Substitutions in an antibody Fv directed at a DUF7344 protein

An acidic protein surface poses an awkward problem, because its carboxylates are well solvated and a binder must repay the cost of displacing their water. This site, on a DUF7344 domain-containing protein from Halorubellus sp. JP-L1, mixes acidic side chains with several basic ones and a loop of small residues. Everything said here about structure and binding comes from computed predictions, and none of it was measured.

The target sequence was: MAVDLGESERYRLLADSTRRAVLTVLDDTAAPVALQSLARDAAAARYSSGDPPDEVVEQTTVALHHNHLPRLADAGLVEYDRDRKRVVDCSNEIAVL

The starting Fv was: VH: EVQLVESGGGLVQPGGSLRLSCAASEFTISKYAMSWVRQAPGKGLEWVSVISRSGKTKYADSVKGRFTISRDNSKNTLYLQMNSLRAEDTGVYYCARYEDGGKMYWGQGTLVTVSS VL: DIQMTQSPSSLSASVGDRVTITCQASQDIDIYLNWYQQKPGKAPKLLIFDATKLHTGVPSRFSASGSGTDFTFTISSLQPEDIATYYCHQDAENPWTFGQGTRLEIK

Here is the predicted structure of the unmutated complex.
């Protein structure tokens, strides 16, 4: 999966703290990965204890499904299967954001 | 019919090296996440390593730094380079193709024995 | 890593018996839990995927339930050909991990 992002699009993708956490987790994982697992890891990355409450994980799951993963897919950075709720593949360009 | 054929197993001394091969037919290996799973004699299944469709790799902690997964797309073949082998690495090594729904297509395995 | 704890480690039952095997995940894995059957000298064979769904060609005596952390696998009426070791397997995240297995024997 190859992407070529303009400077403005890169800035907008990196503006959100949850989306930055997701990108960090995806850079350190090998797809495929399930939405719930990704959400837990992304929420953990934002918590100093690394053990986020279940409510935070659920809120993160909803935000990833409806907002962040669709945006990353539109940018060509992930292949997200909405029906299976699974990131099927990730672009190597995530590492250089 | 999808086929995965492992080879390269054998007897090796502790500290030695082996390279396992997994030849794939009837599908293109780079279109799927591919993994190695091992099984010690009389024991359960243990995941070893994965390579994603985009080439990102992950390893079990027990093999990290010693094993390297790779693929050669021109030969449609997956590899596992195993260095610094230990007795606990003994087992049957399966090549597996991941498909959605937890479906894994498995080869028949190749035996690796690490013994003095 | 997600640890999968399977119970029991072995069991013995008669033809026609109802057999139940359980699996616990160390964290919520939603429905990303699969059940495999492995006969001696053979590669594992998929029976159940997505926690509850029967794989194509698998007899209807096999079933499974659960979500989250607690999962159950059932053989409604044990047959002689069901002698095998059964594994739960999570594919929610890498490393995709297996339970330690349940060895099933027929009396």
């Amino acid at each position: 999966m190859a992407v070529d992002l303009g400077e403005s699009e890169r800035y907008r993708l990196l503006a959100d703290s949850t989306r930055r956490a997701v990108l960090t987790v995806l850079d350190d994982t090998a797809a495929p990965v399930a939405l719930q697992s990704l959400a837990r890891d992304a929420a953990a990355a934002r918590y100093s204890s690394g053990d986020p409450p279940d409510e935070v994980v659920e809120q993160t799951t909803v935000a990833l499904h409806h907002n962040h993963l669709p945006r990353l897919a539109d940018a060509g950075l992930v292949e997200y299967d909405r029906d299976r709720k699974r990131v099927v593949d990730c672009s190597n360009e995530i590492a250089v954001l | 019919e999808v086929q995965l054929v492992e080879s390269g197993g054998g007897l090796v001394q502790p500290g030695g090296s082996l390279r396992l091969s997994c030849a794939a037919s009837e599908f293109t290996i780079s279109k799927y996440a591919m993994s190695w799973v091992r099984q010690a004699p009389g024991k359960g299944l243990e995941w070893v390593s994965v390579i994603s469709r985009s080439g990102k790799t992950k390893y079990a902690d027990s093999v990290k730094g010693r094993f390297t997964i790779s693929r050669d797309n021109s030969k449609n073949t997956l590899y596992l380079q195993m260095n610094s082998l230990r007795a606990e690495d003994t087992g049957v090594y399966y090549c597996a193709r991941y498909e959605d729904g937890g479906k894994m297509y498995w080869g028949q395995g190749t035996l690796v024995t690490v013994s003095s | 890593d997600i640890q999968m704890t399977q119970s029991p480690s072995s069991l013995s039952a008669s033809v026609g018996d109802r057999v139940t095997i359980t699996c616990q995940a160390s964290q919520d894995i939603d429905i990303y839990l699969n059940w495999y059957q492995q006969k001696p000298g053979k590669a594992p064979k998929l029976l159940i995927f997505d926690a509850t769904k029967l794989h194509t060609g698998v007899p209807s005596r096999f079933s499974a339930s659960g979500s989250g952390t607690d999962f159950t696998f059932t053989i409604s009426s044990l047959q002689p050909e069901d002698i095998a070791t059964y594994y739960c397997h999570q594919d929610a995240e890498n490393p995709w991990t297996f339970g330690q297995g349940t060895r099933l024997e027929i009396k």

Residues are numbered sequentially along each chain, without an antibody numbering scheme. Each variant was compared with the parent sequence, meaning the best design up to that point.

Introduced into the starting sequence, serine in place of VH Gly101 produced a predicted gain in binding. The glycine had only grazed target Arg84, whereas the serine hydrogen-bonded to it through its backbone. Since the hydroxyl was not the partner, serine may have helped by restricting a flexible CDR-H3. The substitution was kept.

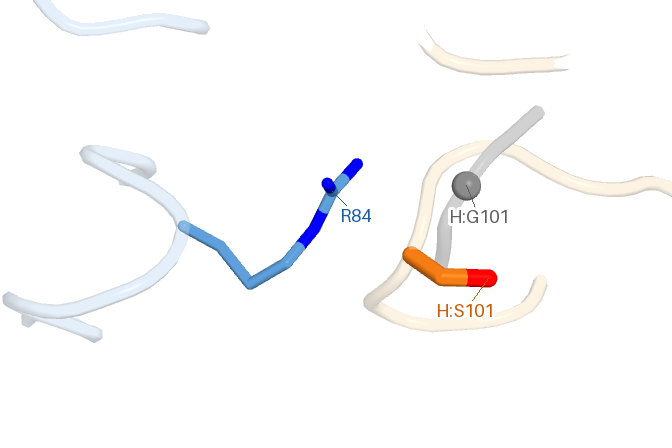
Serine in place of VH Gly101 beside target Arg84, with the old side chain gray, the new one orange and the target blue. Only one of the repeated predictions is pictured each time, with dashes for its possible hydrogen bonds; some don't hold up in repeat predictions, and the text doesn't count them.

Versus the parent sequence, the variant with phenylalanine in place of VL Tyr32 and tyrosine in place of VL Ala92 was predicted to be the weaker binder. In CDR-L1, phenylalanine still lay against target Ala34 and Arg86 but lacked the hydroxyl that had bonded to the backbone of Arg84 and Lys85. In CDR-L3, Tyr92 kept the main-chain bond to target Ala34, added packing there and on Ser37, and bonded to the Ser37 backbone. VL Asp28 lost its bond to target Gln36. Either substitution could have been responsible, and neither was retained.

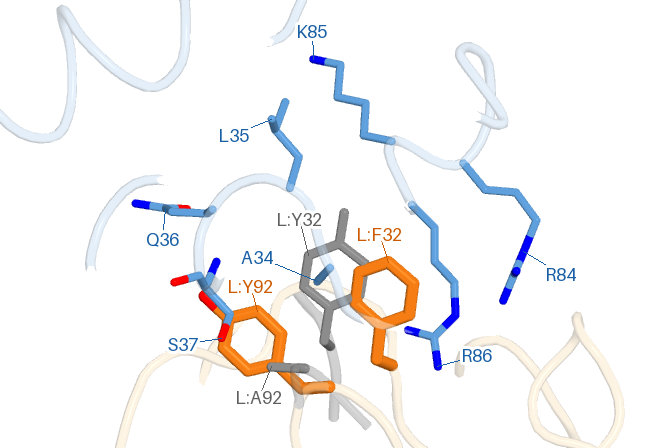
Phenylalanine in place of VL Tyr32 and tyrosine in place of VL Ala92, with target Ala34, Ser37 and Arg84 to Arg86.

Asparagine in place of VH Ser54, together with histidine in place of VL Tyr32, was computed to be affinity-enhancing. In CDR-H2, the asparagine reproduced serine's hydrogen bonds to the target's Cys90 backbone and Asn92. The histidine stayed against target Ala34 and exchanged tyrosine's bonds to the target backbone for a bond to Arg86. Elsewhere, VH Ser52 bonded to the backbone of target Ala31, VH Arg53 formed a salt bridge with target Asp89, and VL Asp28 settled against target Gln36. Both substitutions were carried forward, although this comparison could not separate their effects.

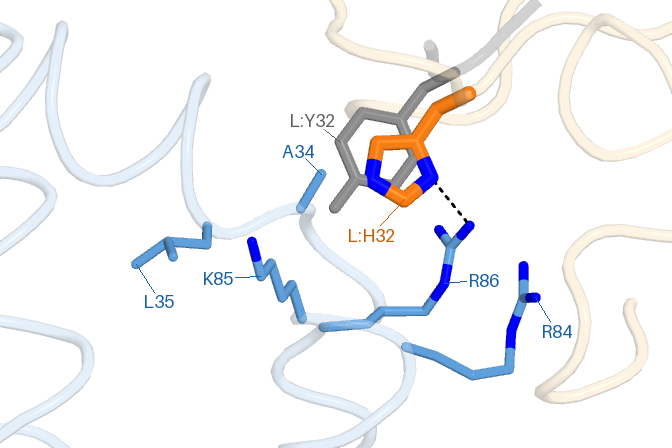
Histidine in place of VL Tyr32, with target Ala34, Arg84, Lys85 and Arg86.

With arginine in place of VH Gly102, the modelled hold on the target was neither appreciably firmer nor looser. The glycine had brushed target Arg86, and the arginine found no lasting partner. Nearby, VH Asp100 traded contacts with target Arg86 and Val88 for contacts with Arg84, and approached the like charge of Asp81. An unpaired positive charge apparently offered little, even against an acidic protein, and the parent sequence stood.

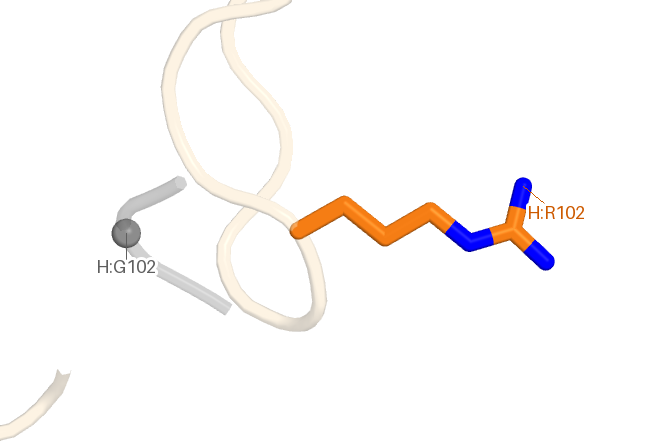
Arginine in place of VH Gly102, with the old binder superimposed on the new pose and no target residue near enough to draw.

Histidine in place of VH Lys58 and aspartate in place of VL Gln27 produced essentially no net change in predicted binding. The histidine largely withdrew from target Ala30, where the lysine had rested, while the aspartate lay against target Arg40 as glutamine had, without forming a salt bridge. VL Glu93 gained a hydrogen bond to target Ser37, and VH Asp100 lost its bond to target Arg86. These shifts may have cancelled, and the pair was not adopted.

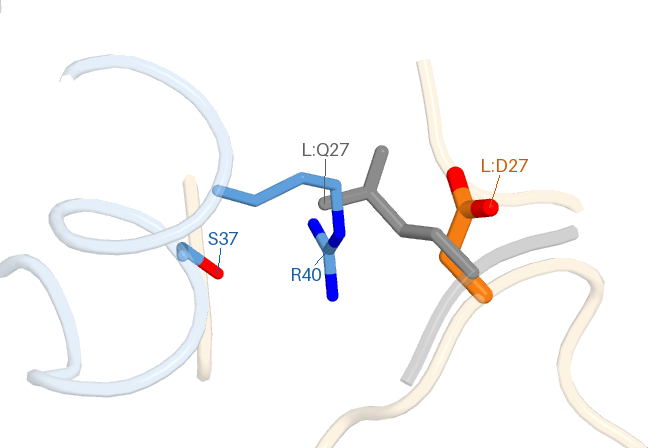
Aspartate in place of VL Gln27, with target Ser37 and Arg40.

The variant with serine back in place of VH Asn54 was expected to bind more weakly than the parent sequence. Both residues made the same hydrogen bonds to target Cys90 and Asn92, so their direct contacts did not explain the difference. VH Ser52, however, lost its bond to the target Ala31 backbone, suggesting that asparagine helped to position CDR-H2. This reversion isolated a contribution from Asn54, which stayed.

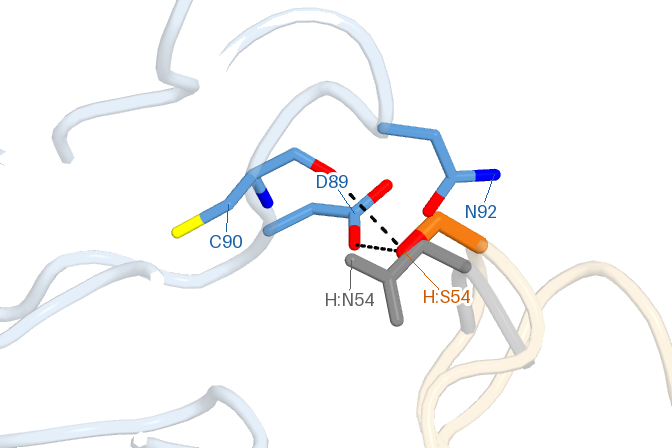
Serine in place of VH Asn54, with target Asp89, Cys90 and Asn92.

Threonine in place of VH Ser52, combined with tyrosine in place of VH Gly102, was predicted to be affinity-reducing. Threonine leaned on target Ala30 and gave up serine's bond to the Ala31 backbone, while the tyrosine made no stable contact. VH Asp100 gained salt bridges to target Arg84 and Arg86, but VH Arg53 lost its bridge to target Glu79 and VH Asn54 its bond to target Asn92. The added methyl may have disturbed CDR-H2, though the tyrosine could also have contributed. Both were dropped.

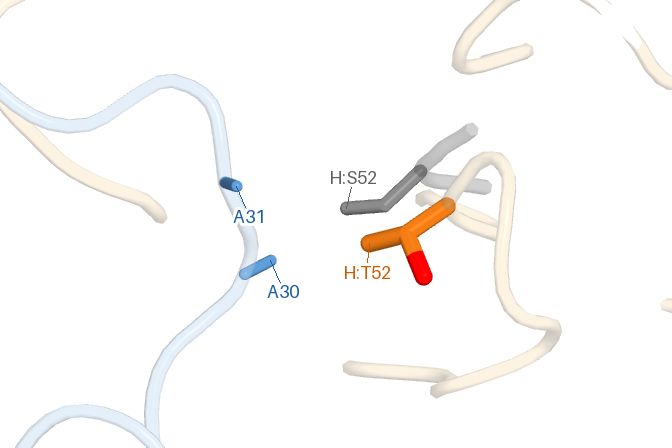
Threonine in place of VH Ser52, with target Ala30 and Ala31.

With tryptophan in place of VH Lys56, the predicted hold was far looser than that of the parent sequence. This CDR-H2 lysine had lain along target Asp27 and hydrogen-bonded to its backbone. The indole spread over target Leu26, Asp27 and Thr29 without replacing that bond. Broader packing was probably poor compensation for an amino group beside an acidic helix end, and the lysine was retained.

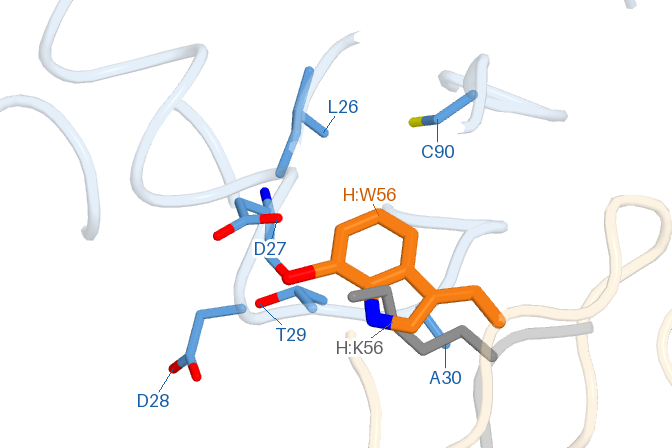
Tryptophan in place of VH Lys56, with target Leu26 to Ala30 and Cys90.

Introduced into the parent sequence, leucine in place of VH Arg53 and phenylalanine in place of VH Tyr98 produced a computed loss in binding. Leucine still touched target Asp89 but could not make arginine's salt bridges to it and to Glu79. In CDR-H3, phenylalanine remained on target Pro32 and met Arg86 without tyrosine's hydrogen bond. Each substitution removed polar interactions, so the loss could not be assigned to either alone. Neither was kept.

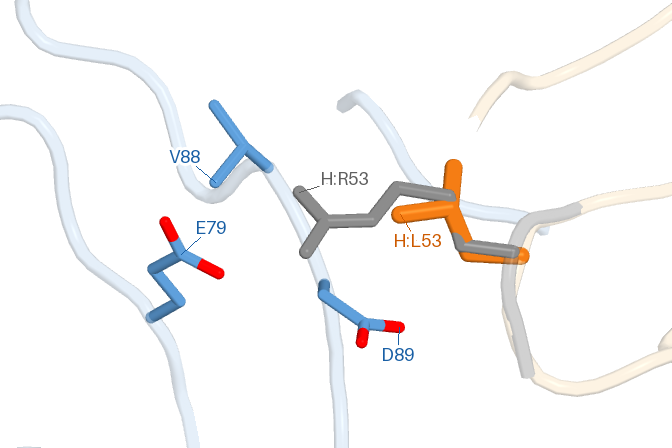
Leucine in place of VH Arg53, with target Glu79, Val88 and Asp89.

Versus the parent sequence, the variant with arginine in place of VH Tyr98 and glutamate in place of VL Asp91 was predicted to be the stronger binder. The local charges did not explain this. Arg98 stayed on target Pro32 but put a positive charge near Arg86, and Glu91 kept the backbone bond to target Arg86 while losing the salt bridge. Around them, VH Ala33 took over from VL Trp96 on target Pro32, the VH Asp100 backbone switched from target Arg86 to Arg84, and VL Asp30 reached target Gln36. The pair may have reseated the interface, and both entered the parent sequence.

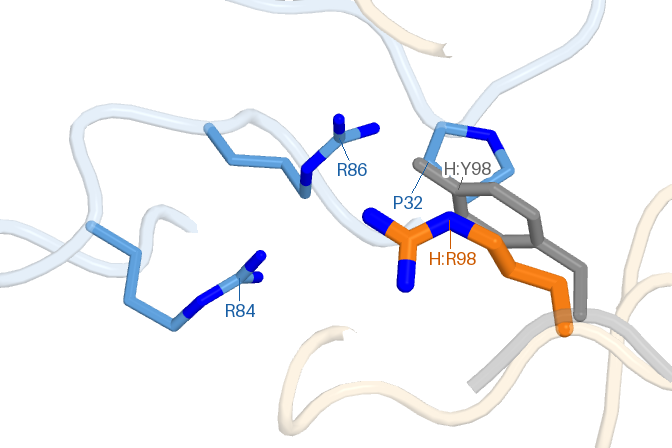
Arginine in place of VH Tyr98, with target Pro32, Arg84 and Arg86.

Serine in place of VH Asn54, paired with tyrosine in place of VL Ala92, was modelled as strongly affinity-reducing. This time serine lost the hydrogen bonds to target Cys90 and Asn92. The tyrosine covered target Ala34, Gln36 and Ser37 and bonded to the Ser37 backbone, but VH Ala33, Ser52 and Lys56 lost contacts along the target loop from Ala30 to Pro32. The serine had already been unfavorable alone, so the tyrosine's share was uncertain. The variant was set aside.

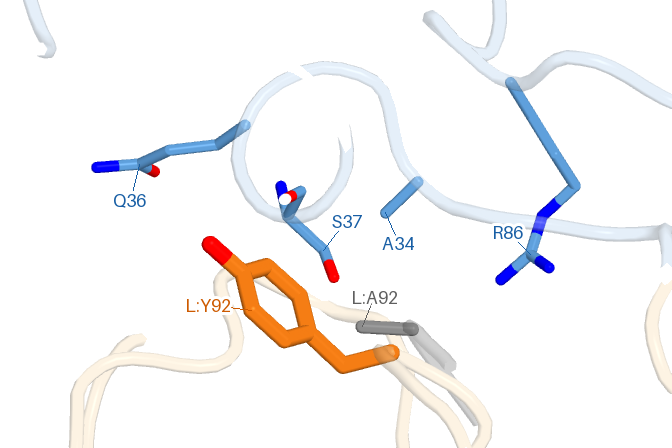
Tyrosine in place of VL Ala92, with target Ala34, Gln36, Ser37 and Arg86.

With phenylalanine in place of VL His32 and tyrosine in place of VL Ala92, the computed hold was much looser. Phenylalanine preserved the packing against target Ala34 and Arg86 but forfeited histidine's hydrogen bonds to Arg86 and the Arg84 backbone. Tyr92 again added contacts, while VH Ala33 left target Pro32, VH Ser52 lost its bond to target Ala31, and VL Asp30 left target Gln36. Lost polarity and added bulk could both have mattered, and the parent sequence was unchanged.

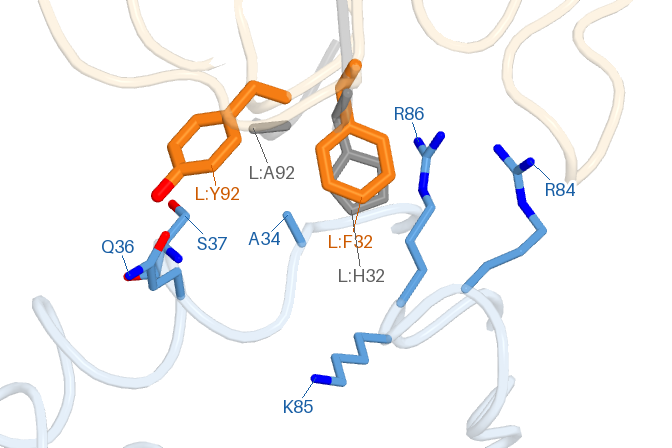
Phenylalanine in place of VL His32 and tyrosine in place of VL Ala92, with target Ala34, Gln36, Ser37 and Arg84 to Arg86.

Tyrosine in place of VL Ala92 and phenylalanine in place of VL Asn94 produced a large predicted loss in binding. Tyr92 reached target Gln36 and Ser37 as before, but now lacked the main-chain bond to Ala34. Phe94 rested on target Ala30, whose backbone the asparagine had hydrogen-bonded. VH Ala33 and Ser52 again lost their respective packing and hydrogen bond, despite some new CDR-H2 contacts. A bulkier CDR-L3 may have shifted the target loop relative to VH. Neither substitution went forward.

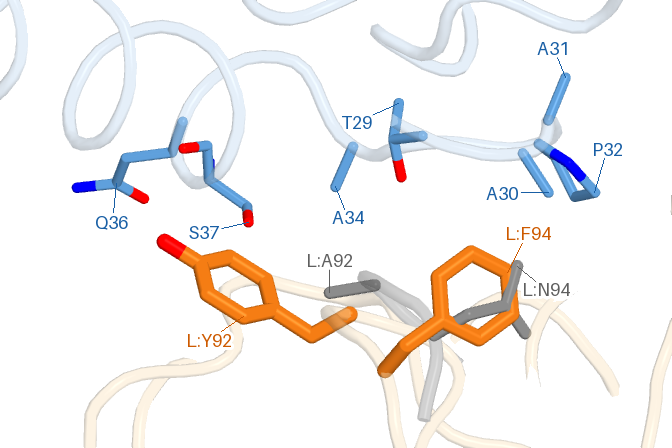
Tyrosine in place of VL Ala92 and phenylalanine in place of VL Asn94, with target Thr29 to Pro32, Ala34, Gln36 and Ser37.

The variant with threonine in place of VH Ala33 and lysine in place of VL Ile31 was expected to be a weaker binder than the parent sequence. In CDR-H1, threonine stayed on target Pro32 and bonded to the Ala31 backbone, but VH Ser52 lost its own bond there, suggesting competition. VH Lys58 and Asp100 also lost contacts, while VH Arg53 and VL Trp96 gained some. Neither residue at VL position 31 engaged the target steadily, though an indirect effect remained possible. The pair was discarded.

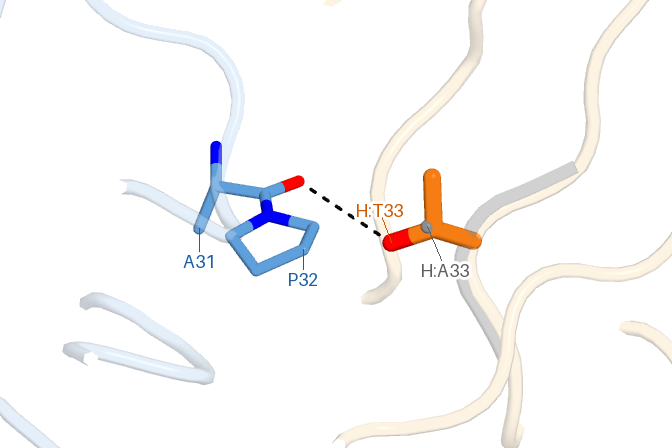
Threonine in place of VH Ala33, with target Ala31 and Pro32.

Leucine in place of VH Lys56 was predicted to be sharply affinity-reducing. In this parent sequence the lysine formed a salt bridge with target Asp27 as well as bonding to its backbone. Leucine offered only packing against target Asp28, Thr29 and Ala30, and VH Ala33, Ser52 and Lys58 lost contacts with the target loop. New CDR-H3 backbone bonds to target Arg86 evidently did not compensate. As with tryptophan, the missing amino group was the likely cause, and Lys56 stayed.

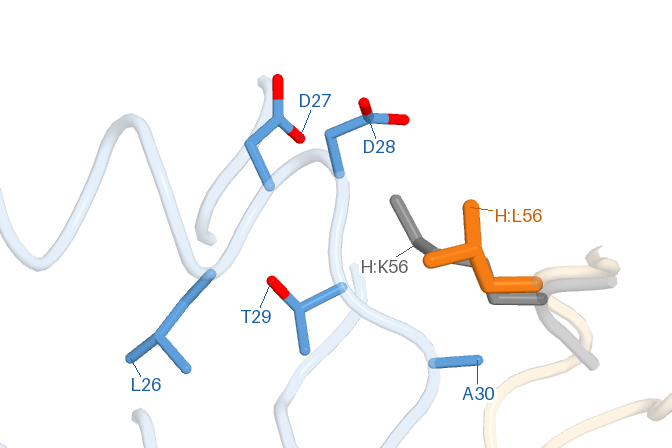
Leucine in place of VH Lys56, with target Leu26 to Ala30.

The best design overall was the tenth variant, carrying VH Asn54, Arg98 and Ser101 with VL His32 and Glu91. It was predicted to bind far better than the starting Fv, and its interface was modelled with confidence.

Its sequence was: VH: EVQLVESGGGLVQPGGSLRLSCAASEFTISKYAMSWVRQAPGKGLEWVSVISRNGKTKYADSVKGRFTISRDNSKNTLYLQMNSLRAEDTGVYYCARREDSGKMYWGQGTLVTVSS VL: DIQMTQSPSSLSASVGDRVTITCQASQDIDIHLNWYQQKPGKAPKLLIFDATKLHTGVPSRFSASGSGTDFTFTISSLQPEDIATYYCHQEAENPWTFGQGTRLEIK

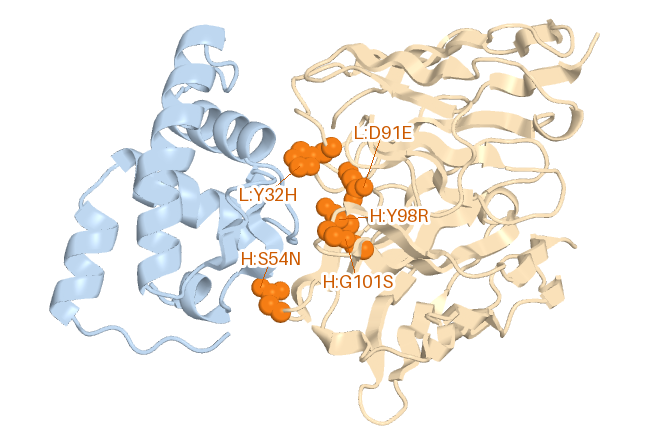
The whole final complex, with the target pale blue, the binder pale orange and side chains that differ from the start as orange spheres.

Taken together, the predictions favored a basic, hydrogen-bonding CDR-H2 against the target's acidic residues and exposed backbone. The clearest evidence was for VH Lys56 at target Asp27 and VH Asn54 at target Cys90 and Asn92. VH Ser101 also helped on its own, although its bond to target Arg84 did not persist in the final model. VH Arg53 at target Glu79 and Asp89, and a ring able to hydrogen-bond at VL position 32 beside target Arg84 and Arg86, were supported only by paired substitutions. VH Arg98 and VL Glu91 were likewise favored only as a pair.

Along the target loop from Ala30 to Ala34, the models preferred compact side chains: alanine at VH 33 and VL 92, with VH Ser52 and VL Asn94 bonding to the target backbone. They argued against hydrophobic replacements for polar partners, above all at VH 56. They also disfavored every variant with tyrosine at VL 92, although it was never tried alone. On this surface, added packing did not make up in predicted binding for lost hydrogen bonds and salt bridges.